Mutating a minibinder against citrate lyase acyl carrier protein

The target is the citrate lyase acyl carrier protein from Mycoplasmatota.

Target sequence: MKGTAGSKESNDCLITIESSVERKIEINSIVGVFFYDQILKVVEDTLDEQELYNVKVIVEDKGALDYTIKSRLLTAIERMREDV

Starting minibinder: NPNASVELKDEDGNTVFTLTKEDAVAFSSLEGLKDPEVRARLERLKRLFRSGKIKGAPEEVQAIINRAEIHEAELAQ

Backbone model:
């Protein structure tokens, strides 16, 4: 089961989520030198709110604001849940 | 990393601006940009970065400016 949302355009991020044996979060961000921990917190908090534990999330970020990252992740989760 | 920074260097290798974590945080929020000292510093960063005299034109600096401009547009409304 896999879901994808967003893009690699400026101020956006591309998020992929899929089933996994344990929670794995990978963050590749052009602003990661400053914001890696904040991006990780947004992803972890969103996964916790969704009660998702056994997933792998890949974030390819081109400077998205936190609300954009959360929006893309929620859409990717919805698409994963629709993938049969 | 609280000590992270990105240096802007001129063609001679001299550092003309150091973009700190504190700067990046302040530039990336509406609340930060309400402070006139923060806005003045952002304008200095933009001026230096866009002067054509900065070696390399780091991608992370362009991304920070782009994020700040989203919030500047919101403040103007």
């Amino acid at each position: 089961m896999k879901g994808t949302a967003g893009s690699k355009e400026s101020n956006d991020c591309l998020i992929t989520i899929e089933s996994s044996v344990e929670r794995k979060i990978e963050i590749n961000s052009i602003v990661g030198v400053f914001f890696y921990d904040q991006i990780l917190k947004v992803v972890e908090d969103t996964l916790d709110e969704q009660e998702l534990y056994n997933v792998k999330v890949i974030v390819e970020d081109k400077g998205a604001l936190d609300y954009t990252i959360k929006s893309r992740l929620l859409t990717a989760i919805e698409r994963m849940r629709e993938d049969v | 990393n609280p000590n992270a920074s990105v240096e802007l260097k001129d063609e001679d290798g001299n550092t003309v601006f150091t973009l700190t974590k504190e700067d990046a945080v302040a530039f990336s929020s509406l609340e930060g940009l309400k402070d006139p000292e923060v806005r003045a510093r952002l304008e200095r960063l933009k001026r230096l970065f866009r002067s054509g005299k900065i070696k390399g034109a780091p991608e992370e600096v362009q991304a920070i400016i782009n994020r700040a401009e989203i919030h500047e547009a919101e403040l103007a409304q």

Every structure and every change in binding described here is computed, and none is measured.

The first candidate, A24G+A63Q, greatly reduces predicted binding. In the parent sequence, binder A24 in helix 1 sits against target F34 and F35, and binder A63 in helix 4 meets target I30. The candidate has no reliable bound model. Glycine may loosen the helix, or glutamine may crowd a small space.

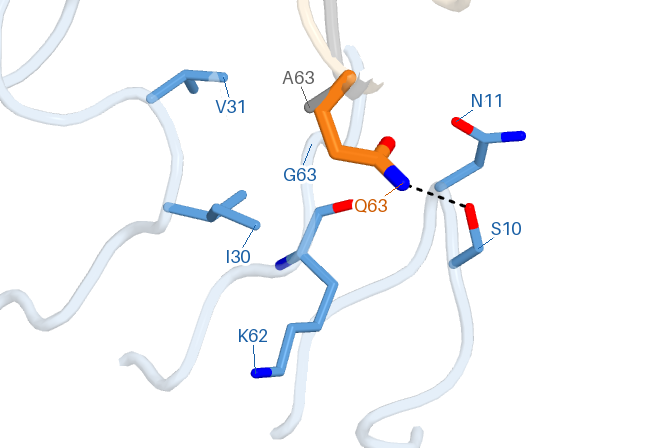
A63Q near target I30, V31 and G63, with the old side chain gray, the new one orange and target residues blue. Only one of the repeated predictions is pictured each time, with dashes for its possible hydrogen bonds; the text follows the consensus of the predictions, so the two can differ.

With L19Y+H71F, the modelled interaction gets much weaker. Binder L19, on strand 2, normally rests on target F34, while binder H71 in helix 4 grazes target L65. Both replacements are larger and may not fit, but no dependable complex emerges to show this.

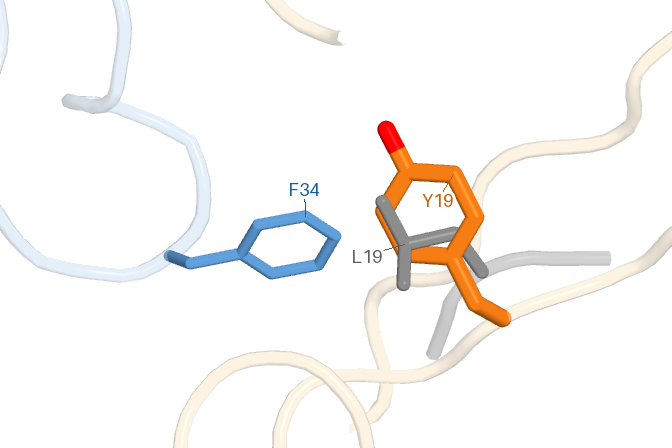
L19Y beside target F34.

N1P+E60L is predicted to bind more tightly and becomes the parent sequence. Binder E60, in helix 4, only skims target I30 and V31, whereas leucine packs against target V31, V33 and F34, a nonpolar patch that plausibly suits it better. Binder V6 takes over from A4 on target V33, and binder I64 loses its packing. The terminal proline just brushes target V33, though its contribution cannot be separated out.

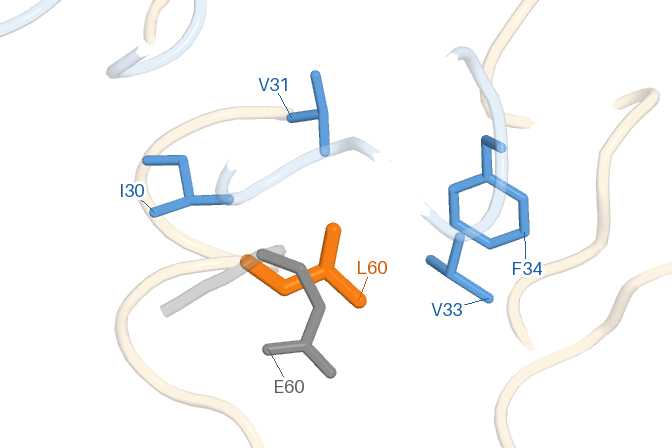
E60L among target I30, V31, V33 and F34.

Predicted affinity decreases with N66D+I70R, both in helix 4. Aspartate loses the hydrogen bond from binder N66 to target S10, perhaps because it lacks an amide donor. Arginine keeps the contacts of I70 with target N11 and L65, but brings charge near a leucine. Binder K21 and R67 also lose hydrogen bonds to the backbone of target F34 and G63, respectively.

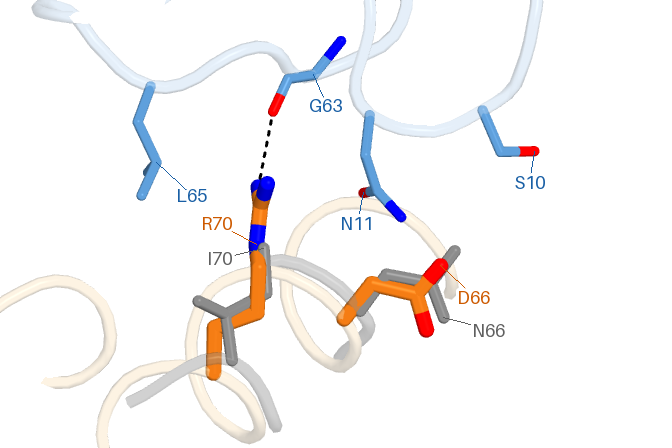
N66D and I70R with target S10, N11, G63 and L65.

E59H+L60H sharply reduces predicted binding. Both histidines settle on target I30, so binder position 60 abandons target V31, V33 and F34. Binder R67 also gives up its hydrogen bonds to the backbone of target G63 and A64. The polar rings may shift how helix 4 is seated.

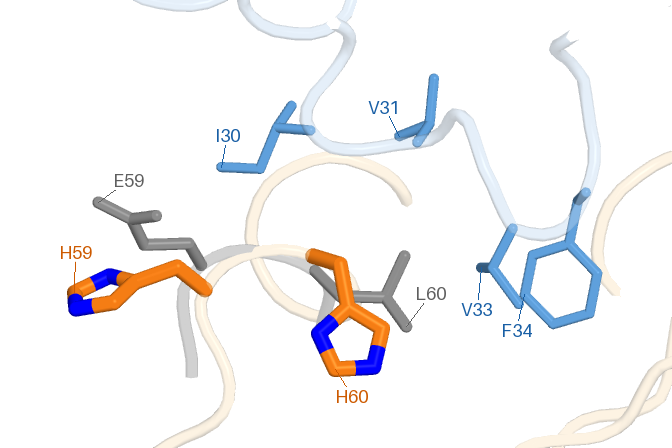
E59H and L60H near target I30, V31, V33 and F34.

K9E+V25Q leaves predicted binding essentially unchanged, so the parent sequence stays. Binder position 9, on strand 1, has no lasting target contact with either charge. In helix 1, glutamine only grazes target F35, where valine packs, and the hydrogen bond from binder K21 disappears. These losses seem affordable.

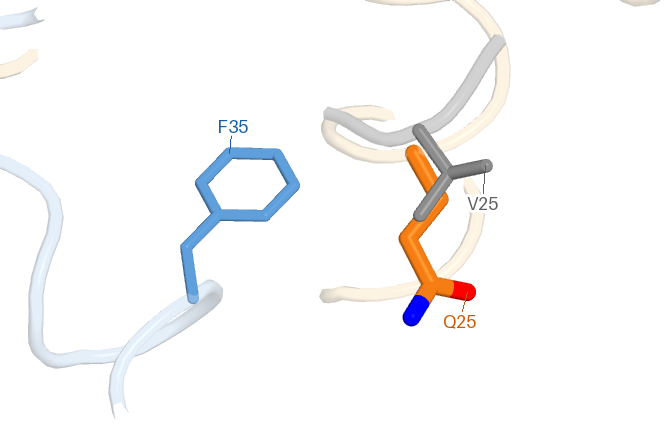
V25Q next to target F35.

For P1E+R67Y, predicted affinity is about the same, and neither mutation is kept. Binder position 1 still only brushes target V33. The binder's new tyrosine forfeits arginine's backbone hydrogen bonds, but retains packing on target F35, G63 and L65 and adds target V31, which may compensate. Binder N66 switches its hydrogen bond from target S10 to N11.

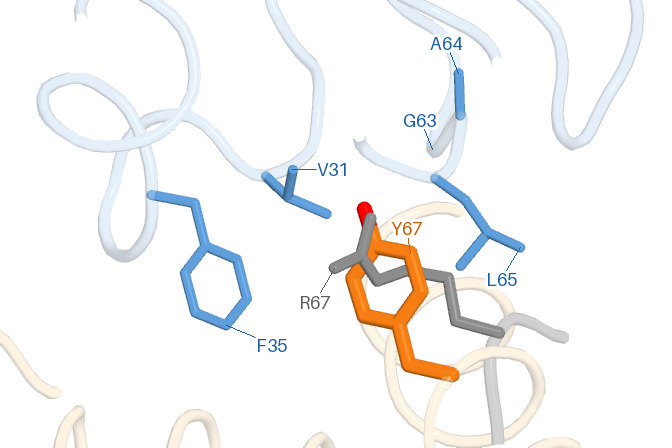
Binder R67Y with target V31, F35, G63, A64 and L65.

The modelled interaction holds steady with L19I+I70P, and the parent sequence stands. Isoleucine packs on target F34 as leucine does, and binder I64 regains contact with that ring. Proline keeps target L65 but loses N11. It usually disrupts helices, and may be tolerated here because it lies late in helix 4.

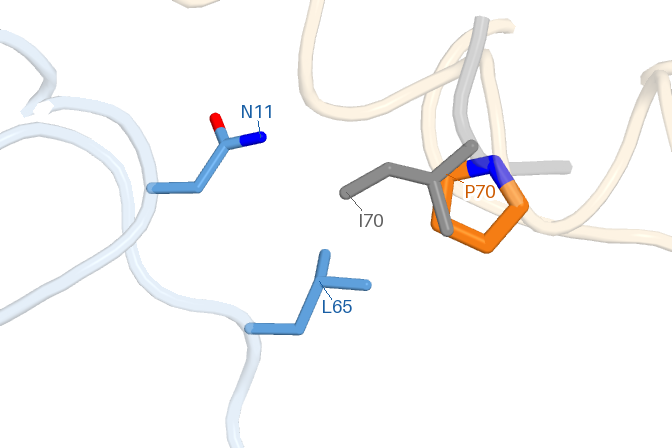
I70P beside target N11 and L65.

A4E+V6Q+L60F is predicted to bind more weakly. In the binder's opening loop, glutamate largely loses alanine's packing on target F34. Glutamine on strand 1 keeps valine's contacts with target V33 and F34, while phenylalanine adds target I30 to those of leucine. Polar groups beside this greasy patch may be costly, or the ring may fit poorly.

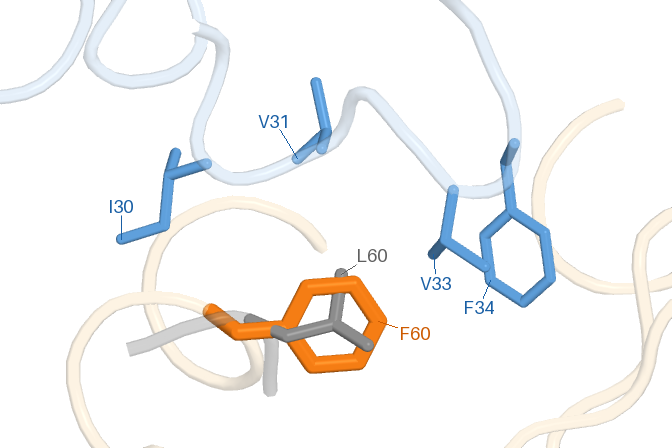
L60F against target I30, V31, V33 and F34.

A24M+I70S causes a large drop in predicted affinity, with no trustworthy bound model. Methionine may overfill the space binder A24 occupies against target F34 and F35, and serine offers target L65 much less nonpolar surface than isoleucine. Either could be responsible.

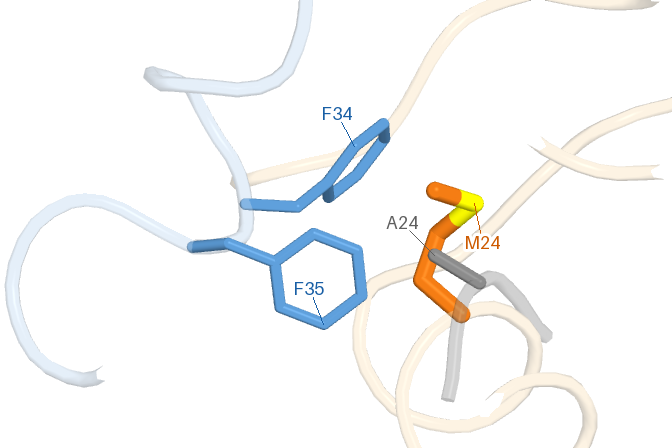
A24M facing target F34 and F35.

L19Y+A63W is predicted to bind far more weakly. Tyrosine still lies on target F34, and tryptophan extends beyond target I30 to V31 and G63. However, binder A24 loses target F35, binder L60 loses target V33, and the hydrogen bond from binder K21 goes. The bulky rings may gain their own contacts by displacing others.

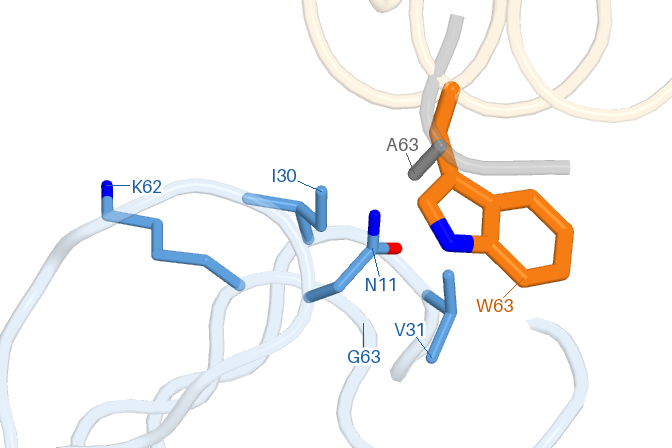
Binder A63W near target I30, V31 and G63.

With A4V+K21E, predicted binding is effectively unchanged, and the pair is set aside. Valine only skims target V33 and F34. Glutamate, in helix 1, still packs on target F34 but cannot donate lysine's hydrogen bond to its backbone, again suggesting that this bond is dispensable.

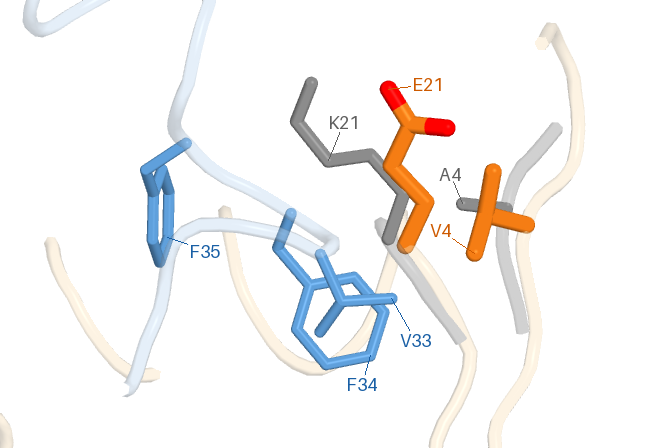
A4V and K21E around target V33, F34 and F35.

V25Q+L60E+H71V improves predicted binding, and all three mutations enter the parent sequence. Binder Q25 now packs on target F35 and hydrogen-bonds to target Q38, while binder V71 packs on target L65, which histidine only grazes. Glutamate surrenders leucine's packing, though binder A4, E59 and I64 pick up target V33, I30 and V31, respectively. V25Q brings no predicted gain in its earlier pairing, so the nonpolar valine is an appealing explanation, but it is never tested alone.

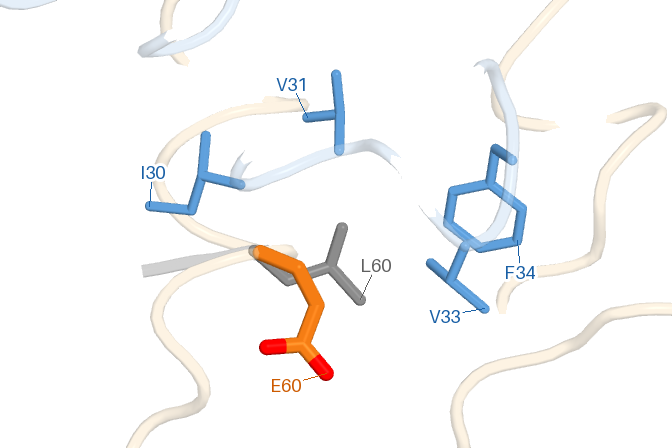
L60E near target I30, V31, V33 and F34.

Predicted affinity increases with E22K+E60L, which becomes the parent sequence. Binder position 22, in helix 1, makes no persistent target contact before or after. Leucine again covers target V31, V33 and F34, and binder V6 returns to target V33 as A4 and I64 lose contacts. Both candidates introducing this leucine improve predicted binding, which points to its packing, although the charge reversal could contribute.

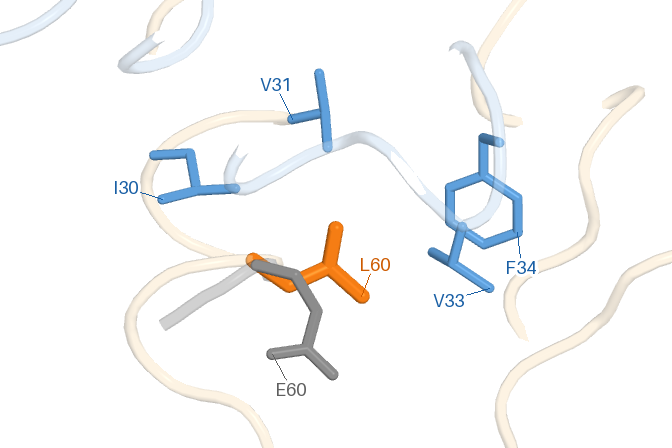
E60L with target I30, V31, V33 and F34.

The modelled interaction gets far weaker with E59L+V71N+E74S, all in helix 4. Leucine, like glutamate, hardly reaches target I30. Polar asparagine loses most of valine's contact with target L65, and the short serine drops the hydrogen bond from binder E74 to target Y67. Together, these losses probably loosen this end of the helix.

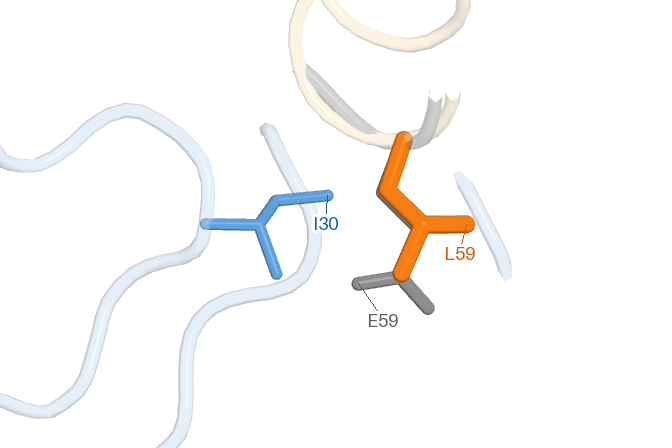
E59L beside target I30.

L19Q+L60F reduces predicted binding. Glutamine still meets target F34, and phenylalanine touches the same target residues as leucine, so the contacts explain little. Binder V6 does lose target V33, while binder N66 gains packing on target N11. A polar amide may be a poorer partner than leucine for the F34 ring.

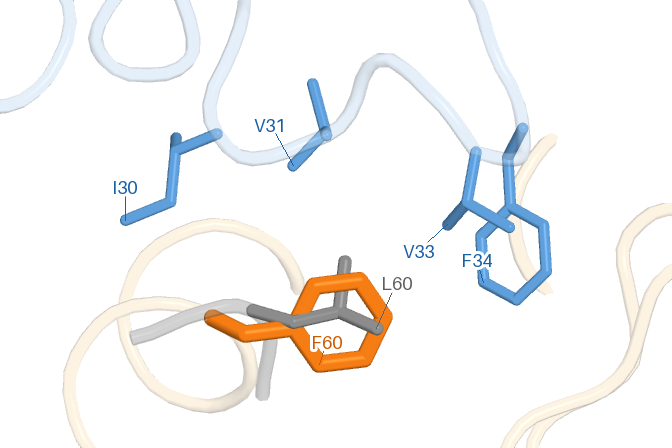
L60F near target I30, V31, V33 and F34.

The best design carries N1P+E22K+V25Q+E60L+H71V. It has a confidently modelled interface and is predicted to bind much more tightly than the starting minibinder.

Final minibinder: PPNASVELKDEDGNTVFTLTKKDAQAFSSLEGLKDPEVRARLERLKRLFRSGKIKGAPELVQAIINRAEIVEAELAQ

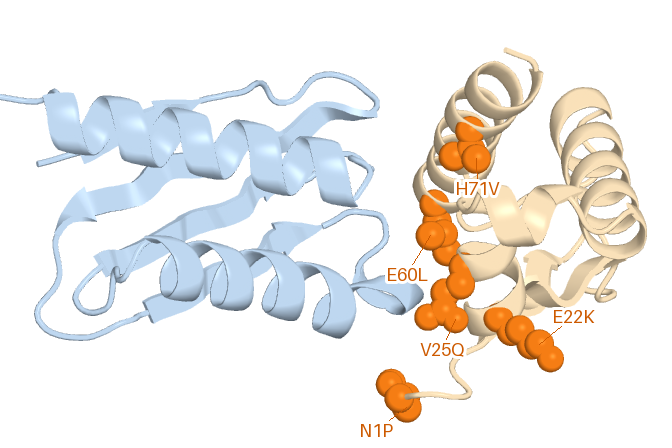
The final complex, with the target pale blue, the binder pale orange and side chains that differ from the start as orange spheres.

The predictions favor a binder that covers the target's nonpolar patch at V31, V33, F34 and F35 with modestly sized side chains. Binder A4, V6, L19, K21, A24 and L60 surround target F34. Leucine looks best at position 60, and leucine or isoleucine suits position 19. Alanine is the safest choice at binder positions 24 and 63, the latter facing target I30.

Around target L65, the predictions favor nonpolar residues at binder positions 70 and 71, and a large side chain, arginine or tyrosine, at 67. They also support keeping the hydrogen bonds from binder N66 to the target's S10 or N11 and from binder E74 to target Y67, whereas the one from binder K21 appears optional.

The changes to avoid are extra bulk at binder positions 19, 24 and 63, histidine or phenylalanine at 60, and polar replacements at 6, 19, 70 and 71. Each occurs only in candidates with reduced predicted binding, but always alongside other mutations, so these cautions remain inferences.